Client: The target is the archaeal CRISPR-associated endoribonuclease Cas2: MKVYKVNYAKIYVAKKREIFKYSEILFFFVYVVVAYDISDEKVRGKVRRLLRRYGLSYISRSVYGGRLSWNRSLFLSEKIARILGGRDSVAFIPVQNADFSRTLIVVKNKVSRNELQVIFAGEDF

The starting minibinder is: SSKLSAEELAEKYTKRAKGFIKDPELFEQFKEGIKDLFKNLKNGNYAEAFKGLMKVIRVLAEMGPDNVDADDLMDEINEAIESILQ

Folding the sequences together gives this model.
Amino acid sequence: MKVYKVNYAKIYVAKKREIFKYSEILFFFVYVVVAYDISDEKVRGKVRRLLRRYGLSYISRSVYGGRLSWNRSLFLSEKIARILGGRDSVAFIPVQNADFSRTLIVVKNKVSRNELQVIFAGEDF
Amino acid sequence: SSKLSAEELAEKYTKRAKGFIKDPELFEQFKEGIKDLFKNLKNGNYAEAFKGLMKVIRVLAEMGPDNVDADDLMDEINEAIESILQ
């Protein structure tokens, strides 16, 4: 892993294959899941605001997701890198529409008080 | 539009960037990146086009998280990329 000393957080790509992402079709809207681990509440609030501005929706604590093209995800990731603290991290996980639509969310139902509820993310029911 | 040559696209977006990128070093990095992006994209050199794209993205991100001009320009550049690749 190659690290460059700059004034902002480092962005890591899982493999040295980011250049092959443009040899694939970019016409498909990509869904993305964004998970963050941010200590400072002010920084965390800024990140949440940026994620919402890019059209991503709350999935769970510290997890947002939605439709966002990969080019816009790259741009958003660079913006976020410039405001993160030293131990903060944000992961952008690209997912296909079909996989995103089948996301399971398990919550305790507020109406049921302490009952676990499994719901599907996405538009179909 | 994808009907413009790579040079015409680069000039179009460079003129837009000149309106809000005041740091001369950042502006030159944008100019270099946008030229590399569209030249290589139109020639099918996607690895090199990606490098140009990343230069552009990094310069625009330097404009701050709330810079409307940078956001608008990135949206237009992305539309041009999609048009070329369709």

All structures and effects discussed here come from computation, not experiment.

What does L60I+Q86I do? Binder Leu60 rests on target Phe75, while Gln86 has no steady partner.

Consultant: Predicted affinity decreases sharply, and no reliable bound arrangement emerges. Isoleucine branches nearer the backbone and may fit Phe75 poorly, though the substitutions are not separated.

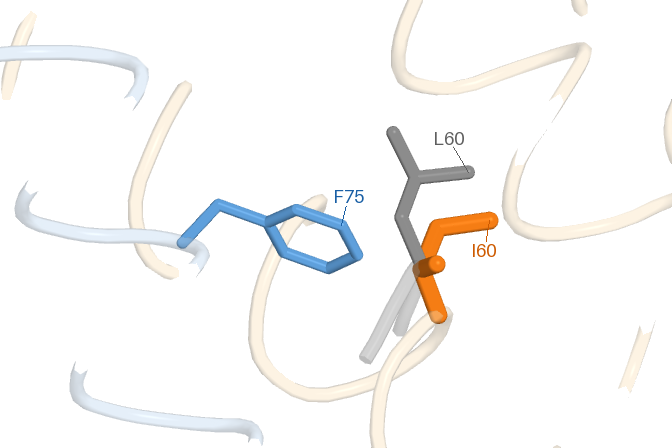
L60I beside target Phe75, with the old side chain gray, the new one orange and target residues blue. Dashes in these pictures mark polar contacts in a single prediction; the description keeps to bonds found in a majority of the models.

Client: And A61Y+A70M? Binder Ala61 sits against target Glu78, Lys79 and Arg82, and Ala70 grazes target Phe75.

Consultant: This is computed to be highly unfavorable, leaving the binder's placement uncertain. Both side chains grow considerably, so crowding against the target helix is plausible.

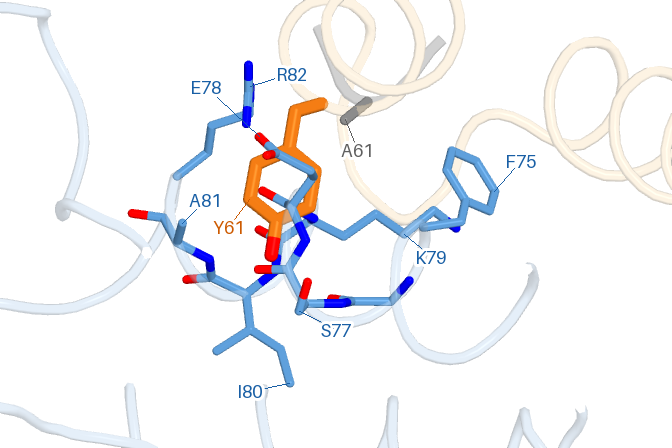
A61Y overlaid on the reference pose, with target Phe75 through Arg82.

Client: What about D75N+E82D? Binder Asp75 forms a salt bridge with target Arg72, and Glu82 lies against target Phe27.

Consultant: The modelled interaction gets much weaker, with no dependable complex. Asparagine lacks the charge that pairs with Arg72, a likely cost, although shortening Glu82 may contribute.

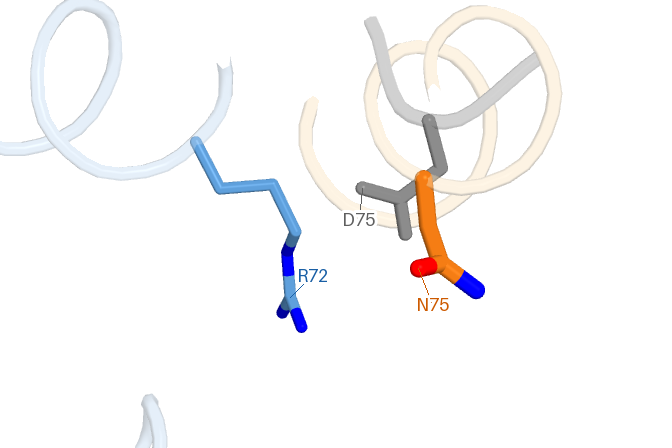
D75N with target Arg72.

Client: How does A70F+D71M fare? Binder Ala70 is at the edge of target Phe75, and Asp71 pairs with target Lys79.

Consultant: It is predicted to impair binding severely, and the binder finds no convincing position. Methionine cannot form the salt bridge, and a ring at 70 may not fit.

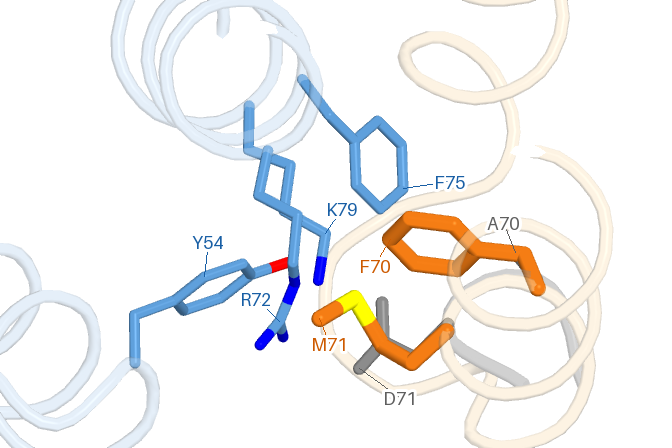
A70F+D71M overlaid on the reference pose, with target Tyr54, Arg72, Phe75 and Lys79.

Client: Take R58E+D71E. Binder Arg58 forms a salt bridge with target Glu78, as Asp71 does with target Lys79.

Consultant: Predicted affinity decreases steeply, and the contacts cannot be trusted. Glutamate at 58 would face another acid, suggesting repulsion, while the longer acid at 71 might overshoot its partner.

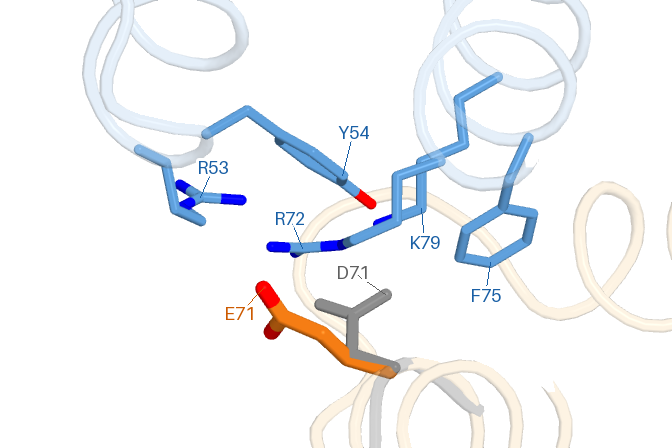
D71E overlaid on the reference pose, with target Arg53, Tyr54 and Lys79.

Client: What happens with L53N+E62Y? Binder Leu53 brushes target Asn71, and Glu62 is salt-bridged to target Arg82.

Consultant: The pair is predicted to be neutral. Asn53 hydrogen-bonds to Asn71, and Tyr62 lies against Arg82 without the charge pairing. Binder Glu82 gains a salt bridge to target Arg72, so gains and losses may cancel.

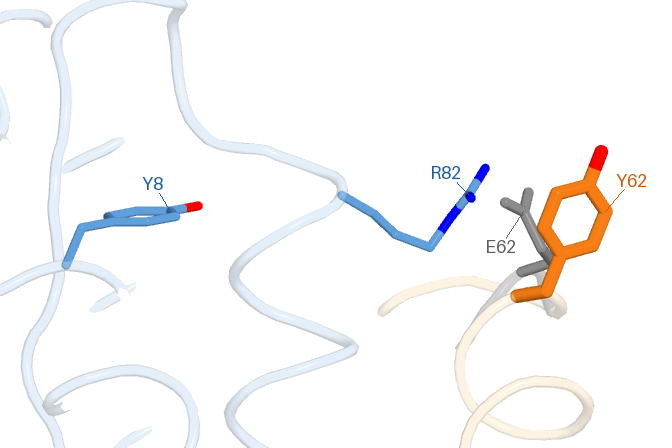
E62Y with target Tyr8 and Arg82.

Client: And F50L+A70L? Binder Phe50 contacts target Tyr22, and Ala70 just reaches target Phe75.

Consultant: This variant is predicted to be strongly deleterious, without a credible binding geometry. Every enlargement of Ala70 so far has fared this way, hinting at limited room, but each had a companion substitution.

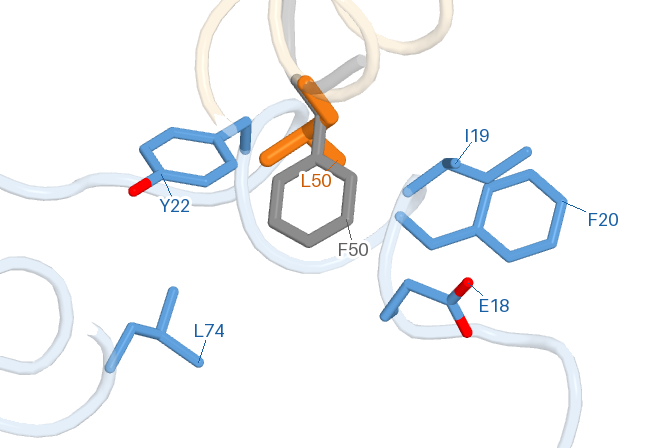
F50L overlaid on the reference pose, with target Ile19, Tyr22 and Leu74.

Client: What of A61S+N78K? Binder Ala61 nestles among target Glu78, Lys79 and Arg82, and Asn78 hydrogen-bonds to target Asn71.

Consultant: The modelled interaction gets far weaker, and its geometry is unresolved. Lysine would bring positive charge near target Arg72, and serine would put a hydroxyl into a snug site. Either could be responsible.

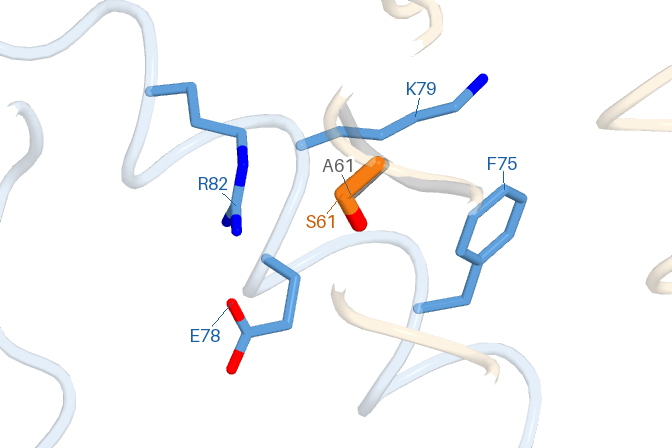
A61S overlaid on the reference pose, with target Phe75, Glu78, Lys79 and Arg82.

Client: How about E62D+I81V? Binder Glu62 lies along target Arg82 in a salt bridge, and Ile81 skims target Asn71.

Consultant: Predicted affinity increases, and this becomes the reference. Asp62 keeps the salt bridge, Val81 lightly touches target Ile25 and Asn71, and binder Phe50 gains target Leu74. The shorter side chains may let the helices settle better, though neither can be credited alone.

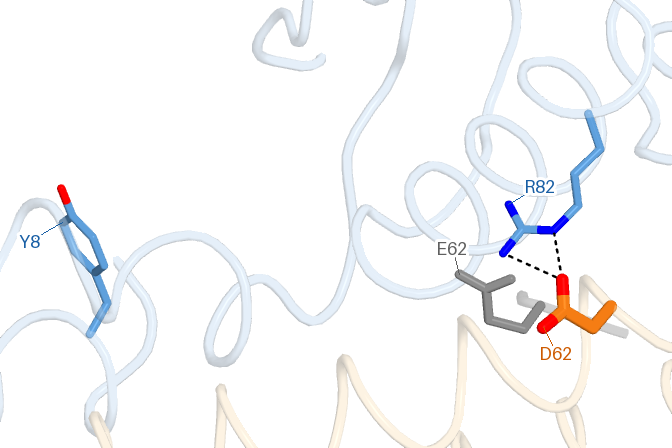
E62D with target Tyr8 and Arg82.

Client: From there, what does D62V+E79R do? Binder Asp62 pairs with target Arg82, and Glu79 has no consistent contact.

Consultant: It is computed to be very unfavorable. Val62 only leans on Arg82, binder Arg58 and Ala61 lose contacts with that arginine, and Arg79 finds no partner. Tyrosine at 62 was tolerated, so the missing salt bridge seems an incomplete explanation. Valine's poor helix propensity or the added positive charge could matter.

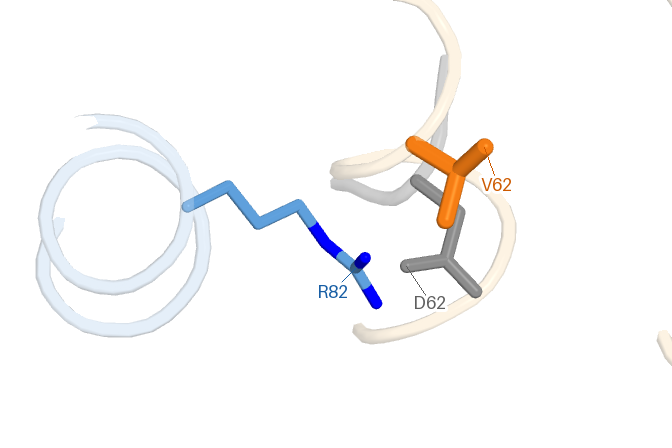
D62V with target Arg82.

Client: And I57V+D62E? Binder Ile57 fits against target Leu74, Phe75 and Glu78, while Asp62 holds target Arg82.

Consultant: The prediction is greatly impaired binding, with no well-defined complex. Glu62 was compatible with a defined interface in the starting design, so suspicion falls on valine underfilling the hydrophobic center.

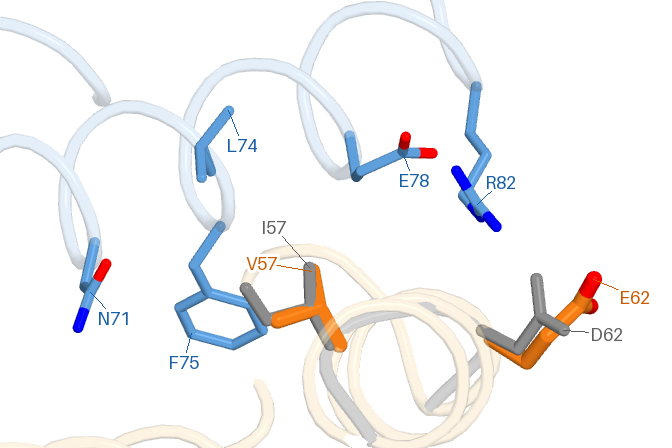
I57V+D62E overlaid on the reference pose, with target Leu74, Phe75, Glu78 and Arg82.

Client: What about Y46R+L85V? Binder Tyr46 meets target Tyr22, and Leu85 meets target Leu26 and Phe28.

Consultant: Predicted affinity is essentially unchanged, so the reference stays. Arg46 grazes Leu26, Val85 rests on target Phe27 and Phe28, and binder Val81 also reaches Phe27. This edge seems able to rearrange at little cost.

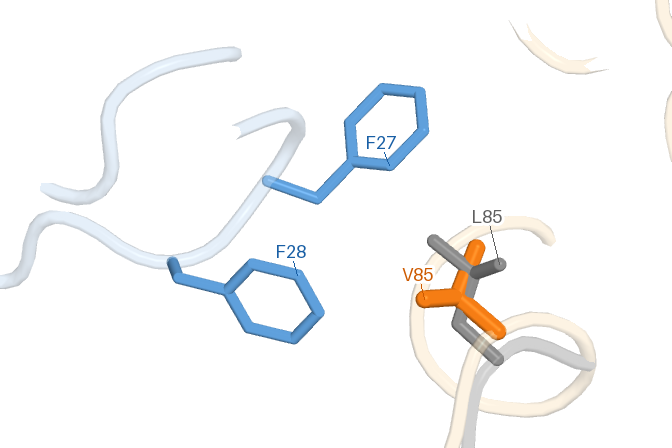
L85V with target Phe27 and Phe28, the old binder overlaid on the new pose.

Client: Consider R58N+Q86Y. Binder Arg58 has a salt bridge to target Glu78 and a backbone hydrogen bond with target Arg82, while Gln86 brushes target Asn7 and Phe28.

Consultant: The modelled interaction gets weaker. Asn58 hydrogen-bonds to Arg82 but leaves Glu78, and Tyr86 hardly touches Phe28. Losing both packing and charge pairing with Glu78 may contribute, as may binder Pro65 parting from target Leu50.

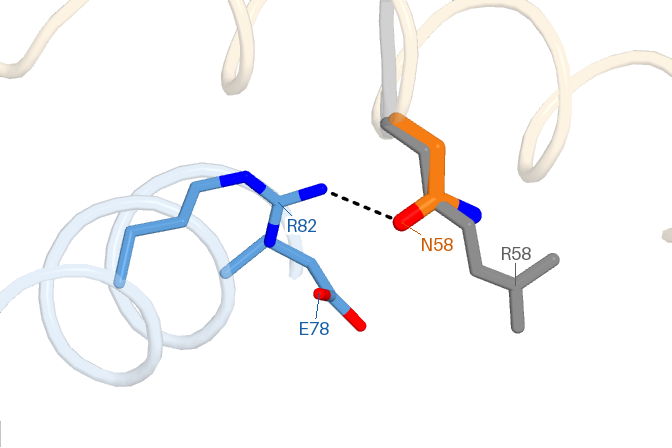
R58N with target Glu78 and Arg82.

Client: What follows from E82M+L85N? Binder Glu82 and Leu85 both contact target Phe28, and Leu85 also touches target Leu26.

Consultant: The computed effect is negligible. Both new residues move to target Phe27, joined by binder Leu41 and Tyr46. Extra contacts with this loop apparently bring no net benefit.

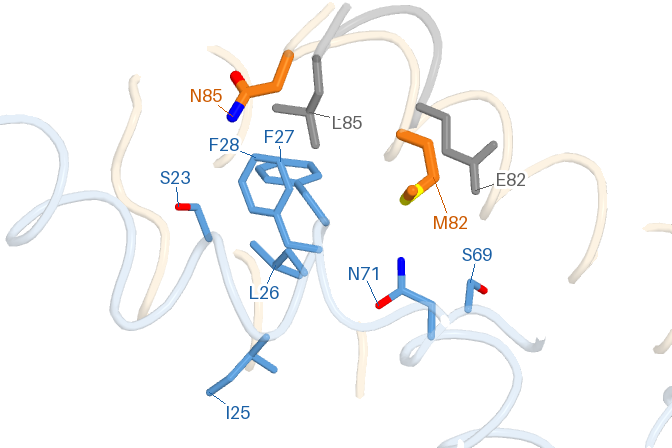
E82M+L85N with target Leu26, Phe27 and Phe28.

Client: And A61V+D71E? Binder Ala61 is surrounded by target Phe75, Glu78, Lys79 and Arg82, and Asp71 pairs with Lys79.

Consultant: They are predicted to be severely deleterious, and the binder cannot be placed reliably. Even valine may be too bulky at 61, but D71E also appeared in an earlier unfavorable pair, so the cause remains open.

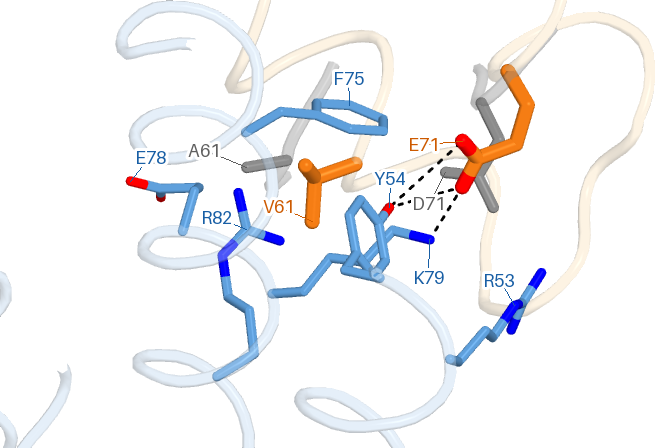
A61V+D71E with target Arg53, Phe75, Glu78, Lys79 and Arg82.

Client: How does F50L+L53K compare? Binder Phe50 lies against target Glu24 and Leu74, and Leu53 against target Ile25.

Consultant: Modelled binding stays about level. Leu50 takes over Ile25 and Lys53 hydrogen-bonds to target Asn71, while the salt bridge from binder Arg58 to target Glu78 disappears. Tolerance of leucine here points toward A70L as the earlier problem.

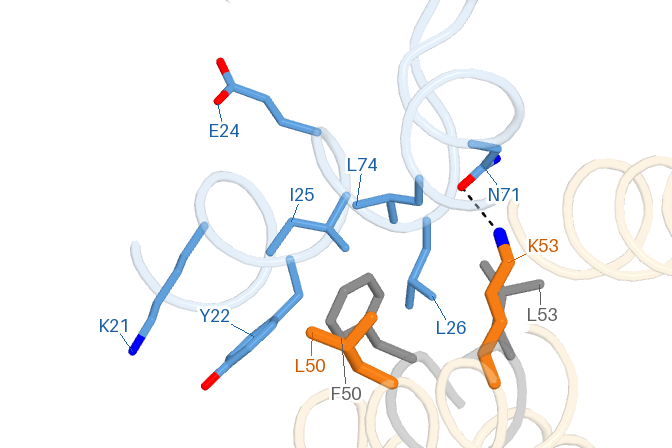
F50L+L53K with target Glu24, Ile25, Asn71 and Leu74.

Client: What does N78D+E82Q do? Binder Asn78 hydrogen-bonds to target Asn71, and Glu82 touches target Phe28.

Consultant: It is predicted to improve binding and becomes the reference. Asp78 hydrogen-bonds to target Ser69 and Asn71 and lies against target Arg72, while Gln82 has no steady partner. Binder Asp71 adds a salt bridge to target Arg53 and a hydrogen bond to target Tyr54. An acid plausibly suits these hydrogen-bond donors and the nearby positive charge, though E82Q may share the credit.

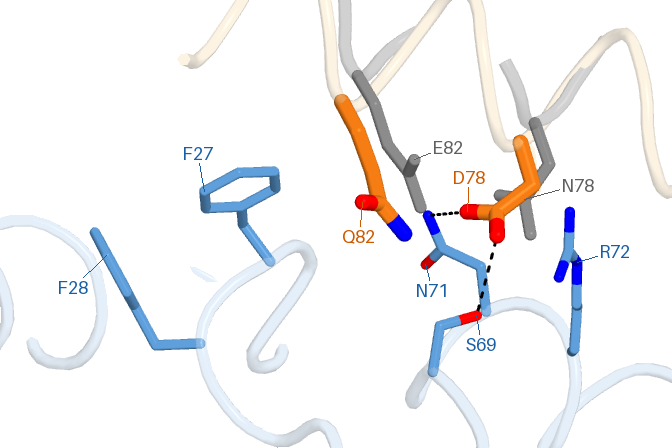
N78D+E82Q with target Phe28, Ser69, Asn71 and Arg72.

Client: And M74F+V81I? Binder Met74 rests on target Asn71 and Phe75, and Val81 grazes Asn71.

Consultant: Predicted affinity hardly moves, so the reference is retained. Phe74 adds contact with target Arg72, and Ile81 reaches target Phe27. Other contacts drop out, including binder Asp71's bond to target Tyr54, perhaps offsetting the added packing.

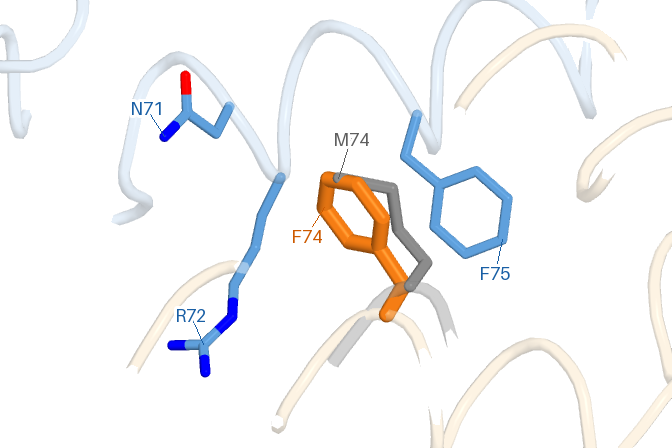
M74F with target Asn71, Arg72 and Phe75.

Client: Which design comes out best overall?

Consultant: The one carrying E62D+N78D+I81V+E82Q, which has a confidently modelled interface and far stronger predicted binding than the start: SSKLSAEELAEKYTKRAKGFIKDPELFEQFKEGIKDLFKNLKNGNYAEAFKGLMKVIRVLADMGPDNVDADDLMDEIDEAVQSILQ

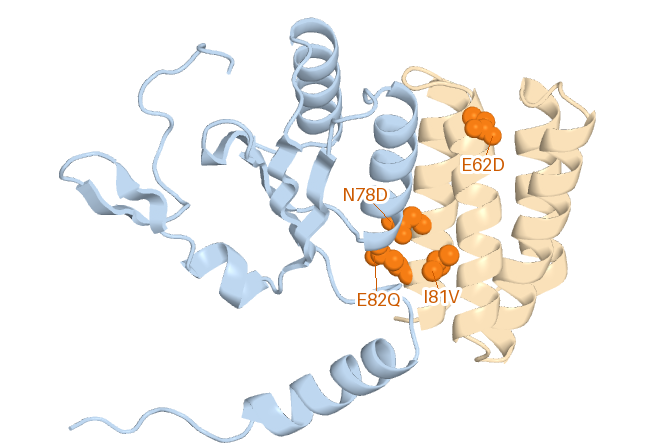
The final complex, with the target pale blue, the binder pale orange and the side chains that differ from the start as orange spheres.

Client: What does this target want from a binder?

Consultant: The predictions favor a close-fitting hydrophobic center on the binder's third and fourth helices. Binder Ile57, Leu60, Ala61 and Met74 cover target Phe75, with Ile57 and Phe50 also meeting target Leu74.

Around that center they favor acids facing the target's basic and polar residues: binder Asp62 at Arg82, Asp66 at Arg53, Asp71 at Arg53, Tyr54 and Lys79, Asp75 at Arg72, and Asp78 at Ser69 and Asn71. Binder Arg58 supplies the opposite charge for target Glu78. Binder positions 46, 50, 53 and 85, toward the target loop around Leu26, appear more forgiving.

Since substitutions always came in pairs, the cautions are inferences. The predictions argue against enlarging binder Ala61 or Ala70, reshaping Ile57 or Leu60, replacing Arg58, Asp71 or Asp75, and placing positive charge at binder position 78.